The starting design is an antibody Fv, with paired heavy and light variable domains, and its target is an XRE-family transcriptional regulator from Kyrpidia, possibly just one domain of it.

Target: MTGLTRLEILRRARGWTQTDVSRMIGVSGGLISHIERRVRSSYPKLRRALSELYGVPEESLFDDLGMARLIDAEALRRLAG

Starting design: VH: EVQLQESGPSLVKPSQTLSLTCSVTGDSVTKQVWNWIRKFPGNKLEYMGYILPLGSTGYNPSLESRISITRDTSKNQYYLQLNSVTTEDTATYFCARENLEYGIDYWGQGTTLTVSS VL: QAVVTQESALTTSPGETVTLTCRSSTGAVTTSNGPNWVQEKPDHLFTGLIGGTSNRVPGVPARFSGSLIGDKAALTITGAQTEDEAIYFCALDYSGPWVFGGGTKLTVL

In silico complex, binder last:
């Protein structure tokens, strides 16, 4: 529950695996996993590529430090209710 | 094996448009980042710009008014167009692949362009 | 515009460990700059070594490693070999466009 990122939600909503995303942009599935789990930050071209892949603005997916944003905790608590 | 090969003219006159082709084998121009980089006399590298997997481009601000990068996915090629060249554009031009995980990895052999009045 | 600074030349010997550095004029180098290291050998033979700070390009020898040391990106060659004599460029990503350093000429003698 804690640590669920907007990236993971968008990916799952599309029915994609991490491997599917990795194939679309030519990276390892491990990189996708690390970015989604906030193990590492992203750099500008990776953020732009993922923004285009999901069709949402970069700032909706990543914070100012390039770390994947978590789902809004208030919204998540309401859904869990 | 991924291979990149530049092709285009070796001599262009000032004020003309430079057009270069990068032919890619062993990978798809729709799956990686594809770059243009040039090396000036004196061994200075300048990054020119890129095209992303879905086709969006980004350019060095110093070139933004003159540069265009496009691709043809059916031919697995991508292209550089540089308008209004001057003698300062004399350089060796490289196409290069960029993997979003481990950076710029495969380079072409380079093609030397001279801009001469 | 950002300036990326590297040592102009370094000399080492076979078997020695040597570290090349890459500094940004805008401040500390971070993983967000995606430090990238490339090797140039004679006749414009460019080969990528490391990107994303420390991720080795497949097929690159394990003696090449990348890291952040203090405010700089670093390329370390552990056990340099004579064939490592080359020019090494670093590049830092500033919101999409790479900026290359001036290159370090490594001599192995």
């Amino acid at each position: 529950m804690t640590g669920l990122t907007r990236l993971e939600i968008l990916r799952r909503a599309r029915g994609w695996t991490q491997t599917d995303v990795s194939r679309m942009i030519g990276v390892s599935g491990g990189l996708i996993s690390h970015i989604e789990r906030r193990v590492r930050s992203s750099y500008p071209k990776l953020r732009r590529a993922l923004s285009e892949l999901y069709g949402v603005p970069e700032e909706s997916l990543f914070d100012d430090l390039g770390m994947a944003r978590l789902i809004d905790a208030e919204a998540l608590r309401r859904l869990a209710g | 094996e991924v291979q990149l090969q530049e092709s285009g003219p070796s001599l262009v006159k000032p004020s003309q448009t430079l057009s270069l082709t990068c032919s890619v084998t062993g990978d798809s121009v729709t799956k990686q980042v594809w770059n243009w980089i040039r090396k000036f006399p004196g061994n200075k590298l300048e990054y020119m710009g890129y095209i992303l997997p879905l086709g969006s481009t980004g350019y060095n601000p110093s070139l933004e008014s003159r540069i265009s990068i496009t691709r043809d996915t059916s031919k697995n090629q991508y292209y550089l167009q540089l308008n209004s060249v001057t003698t300062e554009d004399t350089a060796t031009y490289f196409c290069a692949r960029e993997n979003l995980e481990y950076g710029i990895d495969y380079w072409g052999q380079g093609t030397t362009l001279t801009v001469s009045s | 515009q950002a300036v990326v600074t590297q040592e102009s030349a370094l000399t080492t010997s076979p078997g020695e460990t040597v570290t090349l550095t890459c500094r940004s004029s805008t401040g500390a180098v971070t993983t967000s700059n995606g430090p990238n290291w490339v090797q140039e050998k004679p006749d414009h033979l460019f080969t990528g070594l490391i990107g994303g700070t420390s991720n080795r390009v497949p097929g690159v020898p394990a003696r090449f490693s990348g890291s952040l040391i203090g405010d700089k990106a670093a390329l370390t060659i552990t056990g340099a070999q004579t064939e490592d004599e080359a020019i090494y460029f670093c590049a830092l990503d500033y919101s999409g466009p790479w900026v290359f350093g001036g290159g370090t000429k490594l001599t192995v003698l």

All structures and changes in binding here are computed, not measured. Numbering runs sequentially along each chain. Binder residues are marked heavy or light, and unmarked residues are the target's.

The Fv surrounds Lys45, which forms salt bridges with heavy Glu98 and light Asp93. Heavy CDR-H3 packs against Ile25, Val27, Leu31, Tyr43 and Leu46, while CDR-H2 lies along the helix bearing Arg48 and Glu52. Each mutant is compared with the parent, the best design so far.

Does light Tyr94→Phe, at a position without steady target contact, make the binder less effective?

Prediction: No, about equally effective. Phenylalanine makes no steady contact either, so the hydroxyl seems dispensable.

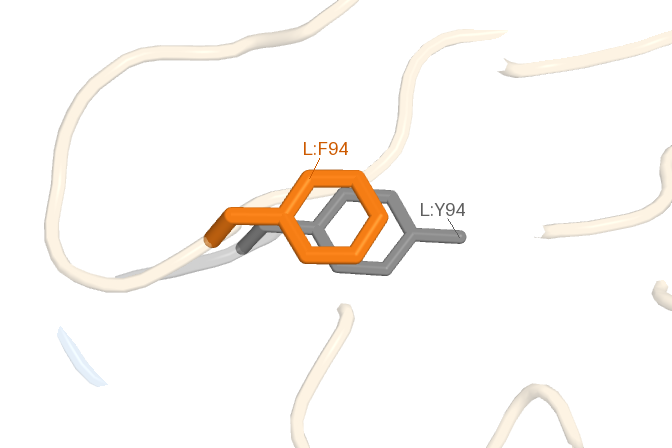
Light Tyr94→Phe, with no target residue close enough to draw; close-ups show old side chains in gray, new ones in orange and target residues in blue. Here and below, any dashes link polar atoms that lie close in one sampled model; the discussion ignores those that don't recur across predictions.

What's the binding verdict on light Asn55→Ser, where asparagine grazes Arg40?

Prediction: Indifferent, with no real change. Serine also just grazes Arg40, suggesting that neither contributes much.

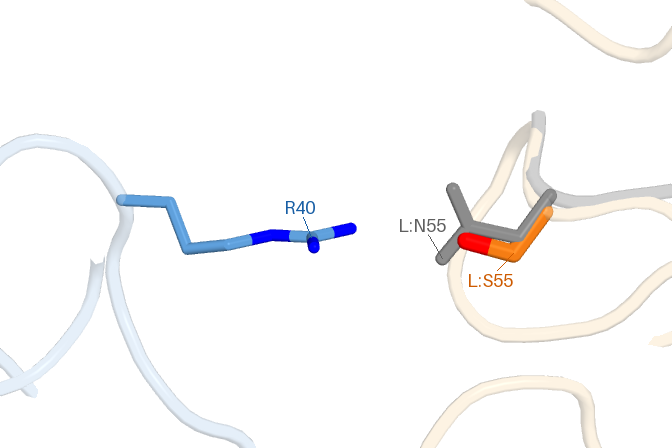
Light Asn55→Ser beside Arg40.

Would heavy Gly58→Ala/light Asp93→Gln disrupt binding? The glycine brushes Arg48, and the aspartate rests on Pro44 and pairs with Lys45.

Prediction: Yes, severely. No reliable binding arrangement emerges. Losing the charge beside Lys45 is a plausible cause, though the two replacements cannot be separated.

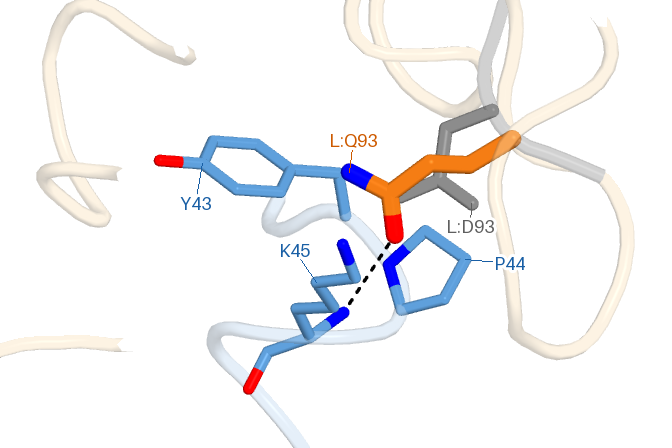
Light Asp93→Gln with Tyr43, Pro44 and Lys45.

Is heavy Lys31→Ser/light Trp98→Asp likely to gain or lose affinity? The lysine shares a backbone hydrogen bond with Gly26, and the tryptophan hardly reaches Lys45.

Prediction: Likely to gain, and this mutant becomes the parent. The serine gives up the backbone bond, but the aspartate adds a salt bridge to Lys45. That charge pairing is the likelier explanation, although neither replacement is tested alone.

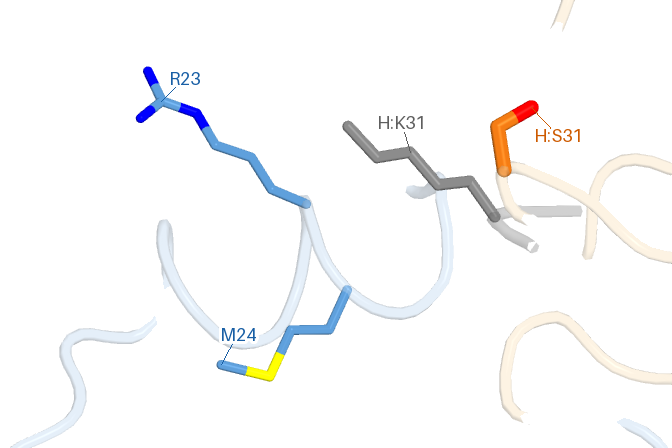
Heavy Lys31→Ser near Arg23 and Met24.

How would heavy Tyr50→Glu/heavy Leu54→Pro/light Gly34→Ser/light Gly52→Pro change the interaction? The tyrosine lies against Lys45 and hydrogen-bonds to Arg48, the leucine covers Glu52 and Leu53, and the glycines skim Tyr43 and Arg40, respectively.

Prediction: It would weaken it. The glutamate pairs with Lys45 and Arg48, and light Pro52 meets Tyr43, but hydrogen bonds elsewhere disappear, including that from heavy Thr57 to Arg48. The prolines may strain their loops; in any case, extra salt bridges do not guarantee a gain.

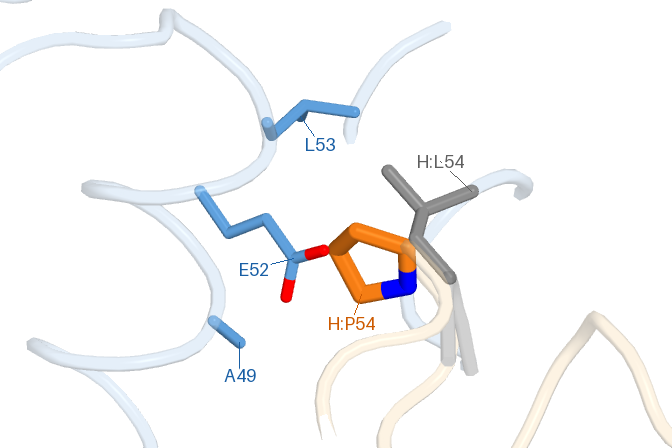
Heavy Leu54→Pro with Ala49, Glu52 and Leu53.

Does light Thr31→Glu, replacing a hydrogen-bond partner of Ser41, reduce affinity?

Prediction: No, affinity seems to increase, and this is the new parent. Glutamate only brushes Arg40, Ser41 and Tyr43, so direct contacts do not explain the gain. Attraction to the positive Arg40 may.

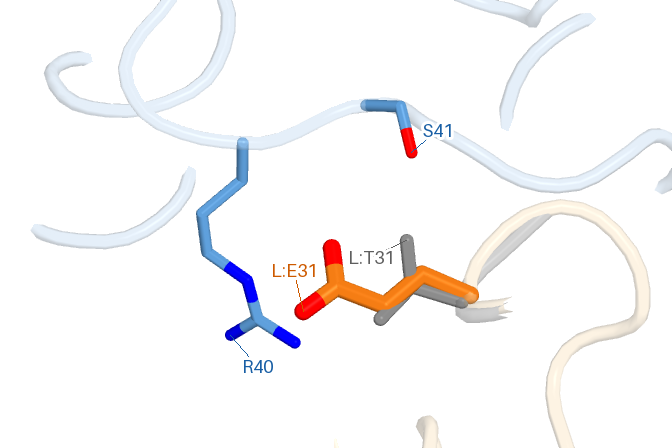
Light Thr31→Glu beside Arg40 and Ser41.

Does heavy Ser56→His/heavy Leu100→Asn/heavy Glu101→Phe/light Ser95→Phe make the binder less effective? Heavy Ser56 bonds to Glu52, and light Ser95 touches Pro44. The leucine nestles among Tyr43, Lys45 and Leu46, while the glutamate lies on Val27 and Leu31 and hydrogen-bonds to Ser28.

Prediction: Yes, far less effective. The complex cannot be placed with confidence. Losing both nonpolar packing and hydrogen bonding from CDR-H3 could account for this, but four replacements leave the cause open.

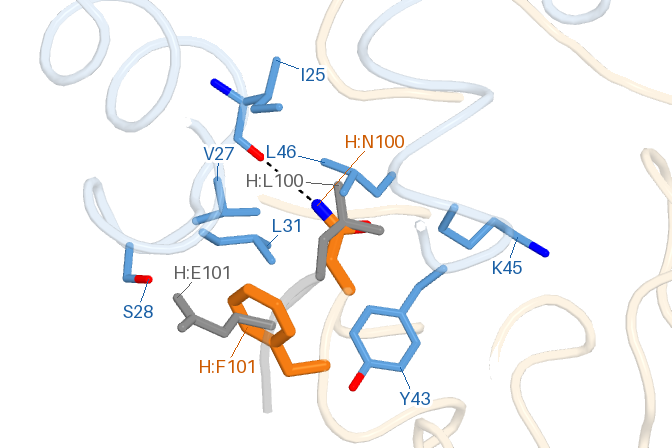
Heavy Leu100→Asn/Glu101→Phe among Ile25, Val27, Ser28, Leu31, Tyr43, Lys45 and Leu46.

What's the verdict on heavy Pro53→Gln/light Tyr94→Phe? The proline skims Met24 and Ile25, and the tyrosine has no steady partner.

Prediction: Indifferent, so the parent stays. Glutamine packs against Ile25 and hydrogen-bonds to its backbone, perhaps only replacing bonds otherwise made with water.

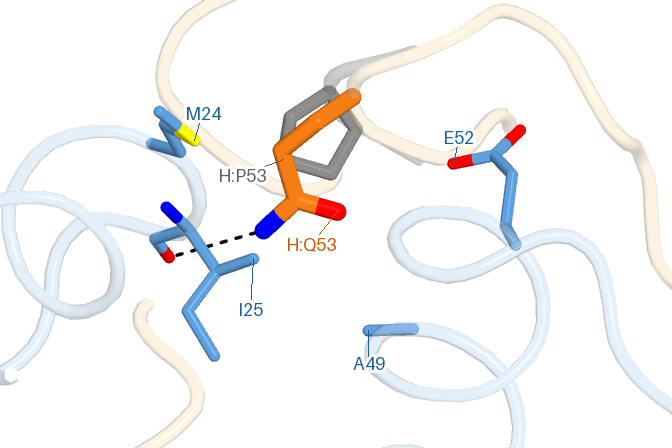
Heavy Pro53→Gln with Met24, Ile25, Ala49 and Glu52.

Would heavy Leu54→Asp/heavy Gly55→Arg disrupt binding? The leucine covers Glu52 and Leu53, and the glycine's backbone bonds to Glu52.

Prediction: Yes, badly. Aspartate puts a negative charge beside Glu52 and no longer packs on Leu53, while arginine finds no steady partner. Repulsion and the loss of backbone bonds to Glu52 probably both contribute.

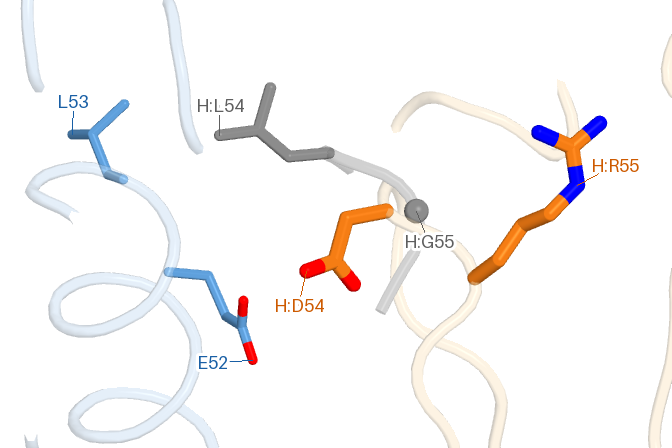
Heavy Leu54→Asp/Gly55→Arg beside Glu52 and Leu53.

Is heavy Leu100→Gln/heavy Glu101→Phe likely to gain or lose affinity? These residues supply CDR-H3's packing around Leu46 and its hydrogen bonds to Ser28.

Prediction: Likely to lose a great deal. Glutamine bonds to the backbone of Ile25, Gly26 and Leu46, while phenylalanine rests on Ser28 and Gly29 without hydrogen bonding. The pair seems to invert what suits this patch, nonpolar at the first position and polar at the second.

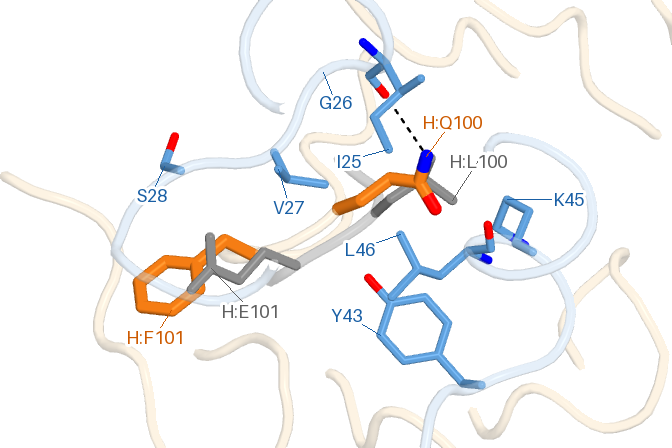
Heavy Leu100→Gln/Glu101→Phe with Ile25 through Ser28, Tyr43, Lys45 and Leu46.

How would heavy Ser56→Gly/light Asn55→Ser change the interaction? The serine bonds to Glu52 through both side chain and backbone, and the asparagine grazes Arg40.

Prediction: It likely wouldn't change it. Glycine keeps the backbone bond, suggesting that the hydroxyl adds little. Light Ser55 has no steady contact.

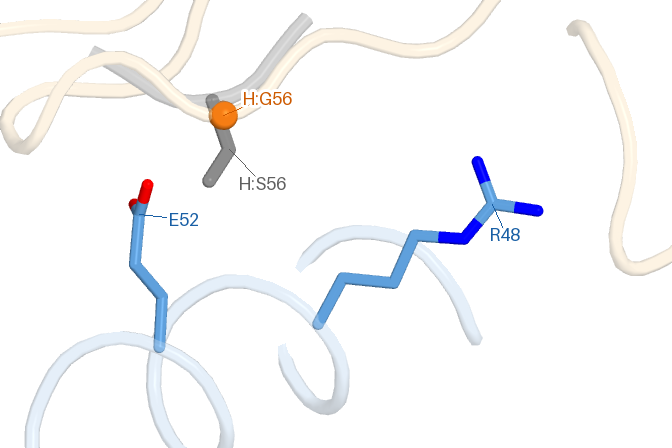
Heavy Ser56→Gly near Arg48 and Glu52.

Does heavy Leu100→Met/light Asn55→Asp reduce affinity? The leucine fits against Tyr43, Lys45 and Leu46, and the asparagine lies at the edge of Arg40.

Prediction: Yes, affinity seems to decrease. Methionine reaches Ile25 and Ala49 but stops packing against Tyr43, and aspartate pairs with Arg40. The contacts offer no clear explanation, though flexible methionine may fit less well than branched leucine.

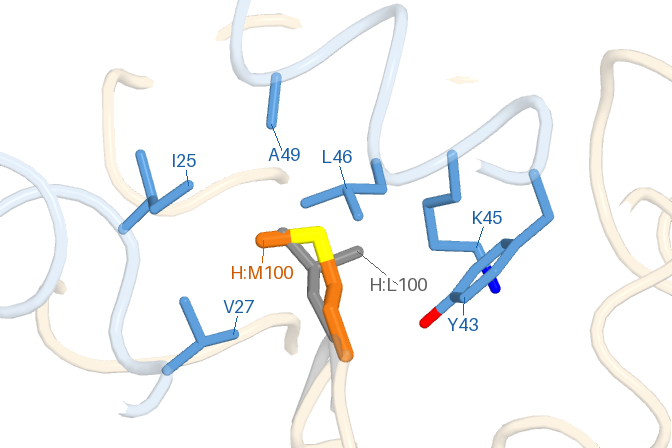
Heavy Leu100→Met among Ile25, Val27, Tyr43, Lys45, Leu46 and Ala49.

Does heavy Val29→Ile/heavy Ser31→Lys/light Glu31→Thr/light Asp98→Trp make the binder less effective? The valine has no steady contact, the serine skims Ile25 and Gly26, the glutamate sits near Arg40, and the aspartate pairs with Lys45.

Prediction: Yes, much less effective. Three of these replacements restore starting residues. The backbone bond to Gly26 returns, but the acids near Arg40 and Lys45 are gone, which supports charge matching as the source of the earlier gains.

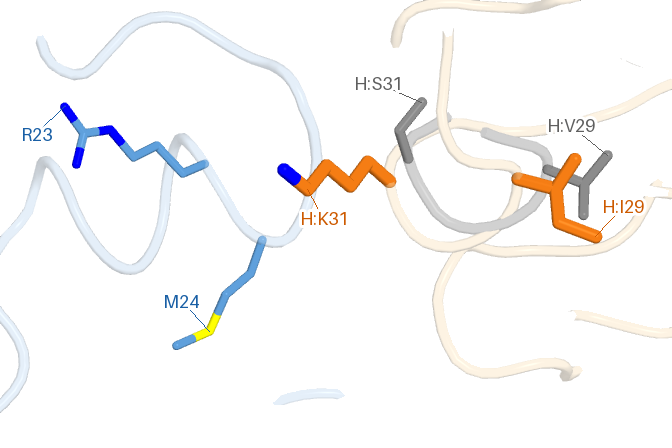
Heavy Ser31→Lys/Val29→Ile near Arg23 and Met24.

What's the verdict on heavy Val33→Asp/heavy Asn99→Tyr/heavy Leu100→Phe/light Ser32→Val? The valine touches Lys45, the asparagine bonds to the Gly26 backbone, the leucine packs around Leu46, and the serine skims Ser41 through Pro44 and Leu65.

Prediction: Strongly unfavorable, with no dependable model of the complex. Two aromatic rings may crowd CDR-H3, but no single replacement can be blamed.

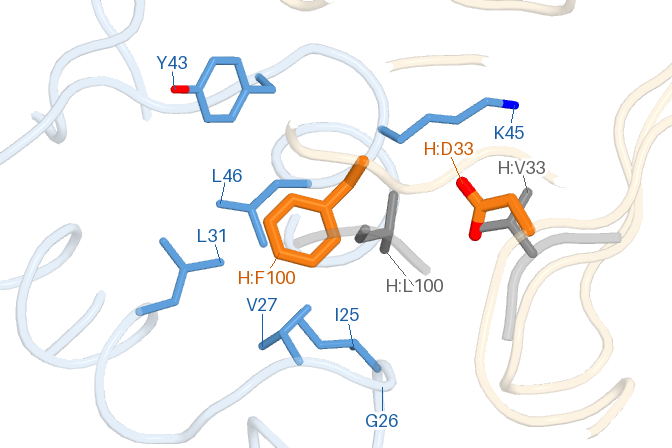
Heavy Leu100→Phe/Val33→Asp with Ile25 through Val27, Leu31, Tyr43, Lys45 and Leu46.

Would heavy Trp34→Arg/heavy Pro53→Gln/heavy Ser56→Gly/light Gly52→Ile disrupt binding? The tryptophan has no steady contact, the proline skims Met24 and Ile25, the serine bonds to Glu52, and the glycine's backbone bonds to Arg40.

Prediction: No, it enhances binding, and all four replacements pass into the parent. Isoleucine packs against Leu31 and Tyr43, glutamine bonds to the Ile25 backbone, and light Asp93 regains its salt bridge with Lys45. The glutamine and glycine each appeared in neutral mutants, so isoleucine's nonpolar packing is a plausible contributor. An indirect effect of the arginine, which has no steady contact, remains possible.

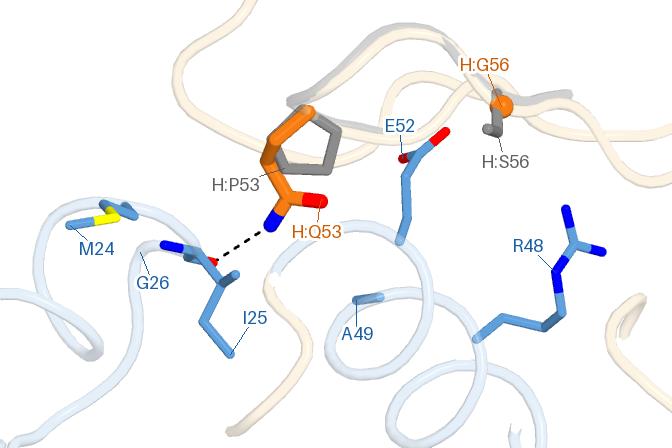
Heavy Pro53→Gln/Ser56→Gly with Met24 through Gly26, Arg48, Ala49 and Glu52.

Is light Asp93→Pro likely to gain or lose affinity? The aspartate lies against Tyr43 and Pro44 and holds Lys45 by a salt bridge and a hydrogen bond to its backbone.

Prediction: Likely to lose. Proline retains only the Pro44 contact, and light Ser32 loses its bonds to Ser41 and Leu65. The missing carboxylate probably matters.

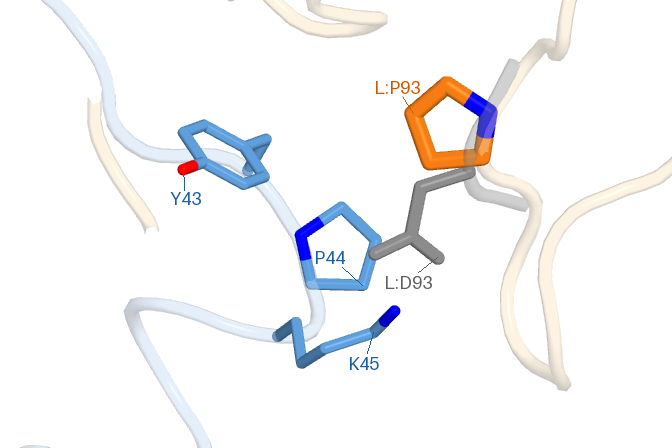
Light Asp93→Pro with Tyr43, Pro44 and Lys45.

How would light Asp93→Phe, replacing that same partner of Lys45, change the interaction?

Prediction: It would weaken it. Phenylalanine likewise keeps only Pro44. With two very different uncharged residues each falling short, this position appears to need aspartate's charge and hydrogen bonding.

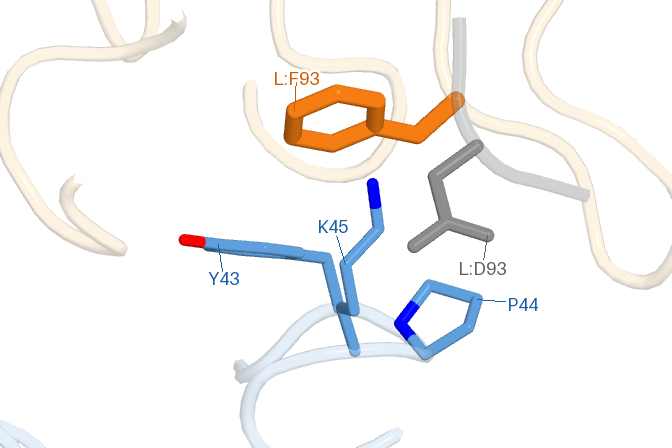
Light Asp93→Phe with Tyr43, Pro44 and Lys45.

Does heavy Thr57→Ser/light Ser32→Thr reduce affinity? The threonine's backbone bonds to Arg48, and the serine bonds to Ser41 and the Leu65 backbone.

Prediction: No, affinity seems steady, and the parent stays. The Arg48 bond survives, while light Thr32 loses both of its bonds, suggesting that they contribute little.

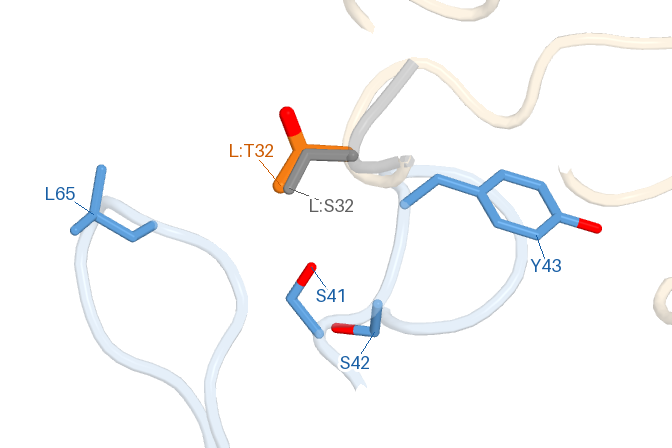
Light Ser32→Thr with Ser41, Ser42, Tyr43 and Leu65.

The best design overall carries heavy Lys31→Ser/Trp34→Arg/Pro53→Gln/Ser56→Gly and light Thr31→Glu/Gly52→Ile/Trp98→Asp. It is predicted to bind far better than the starting design, through a confidently modelled interface in which light Glu31 forms a salt bridge with Arg40.

Final design: VH: EVQLQESGPSLVKPSQTLSLTCSVTGDSVTSQVRNWIRKFPGNKLEYMGYILQLGGTGYNPSLESRISITRDTSKNQYYLQLNSVTTEDTATYFCARENLEYGIDYWGQGTTLTVSS VL: QAVVTQESALTTSPGETVTLTCRSSTGAVTESNGPNWVQEKPDHLFTGLIGITSNRVPGVPARFSGSLIGDKAALTITGAQTEDEAIYFCALDYSGPDVFGGGTKLTVL

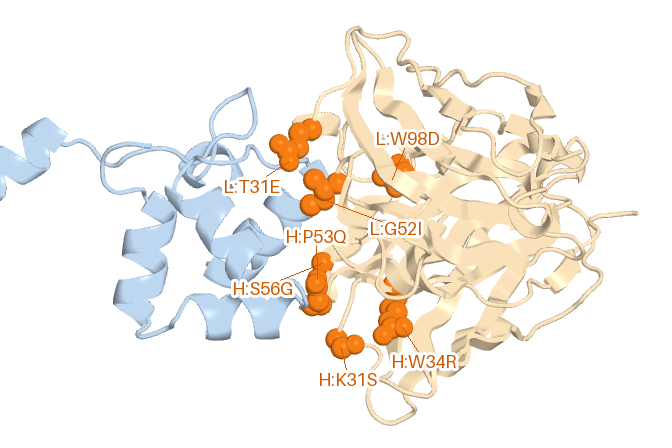
The final complex, with the target pale blue, the binder pale orange and side chains that differ from the start as orange spheres.

For this target, the predictions favor acids around Lys45, at heavy Glu98, light Asp93 and light Asp98, and another near Arg40, at light Glu31. They favor branched nonpolar side chains at heavy Leu100 against Tyr43 and Leu46, at heavy Leu54 against Leu53, and probably at light Ile52 against Leu31 and Tyr43. Heavy Glu101 is best kept for its bonds to Ser28, along with heavy Tyr50 and the CDR-H2 backbone bonds to Arg48 and Glu52. Conservative replacements look tolerable at heavy 56 and 57 and light 32, 55 and 94.

The clearest thing to avoid is removing the charge at light 93. The predictions also weigh against an acid beside Glu52, phenylalanine at heavy 101 and replacing heavy Leu100, although that evidence comes from mutants with several replacements.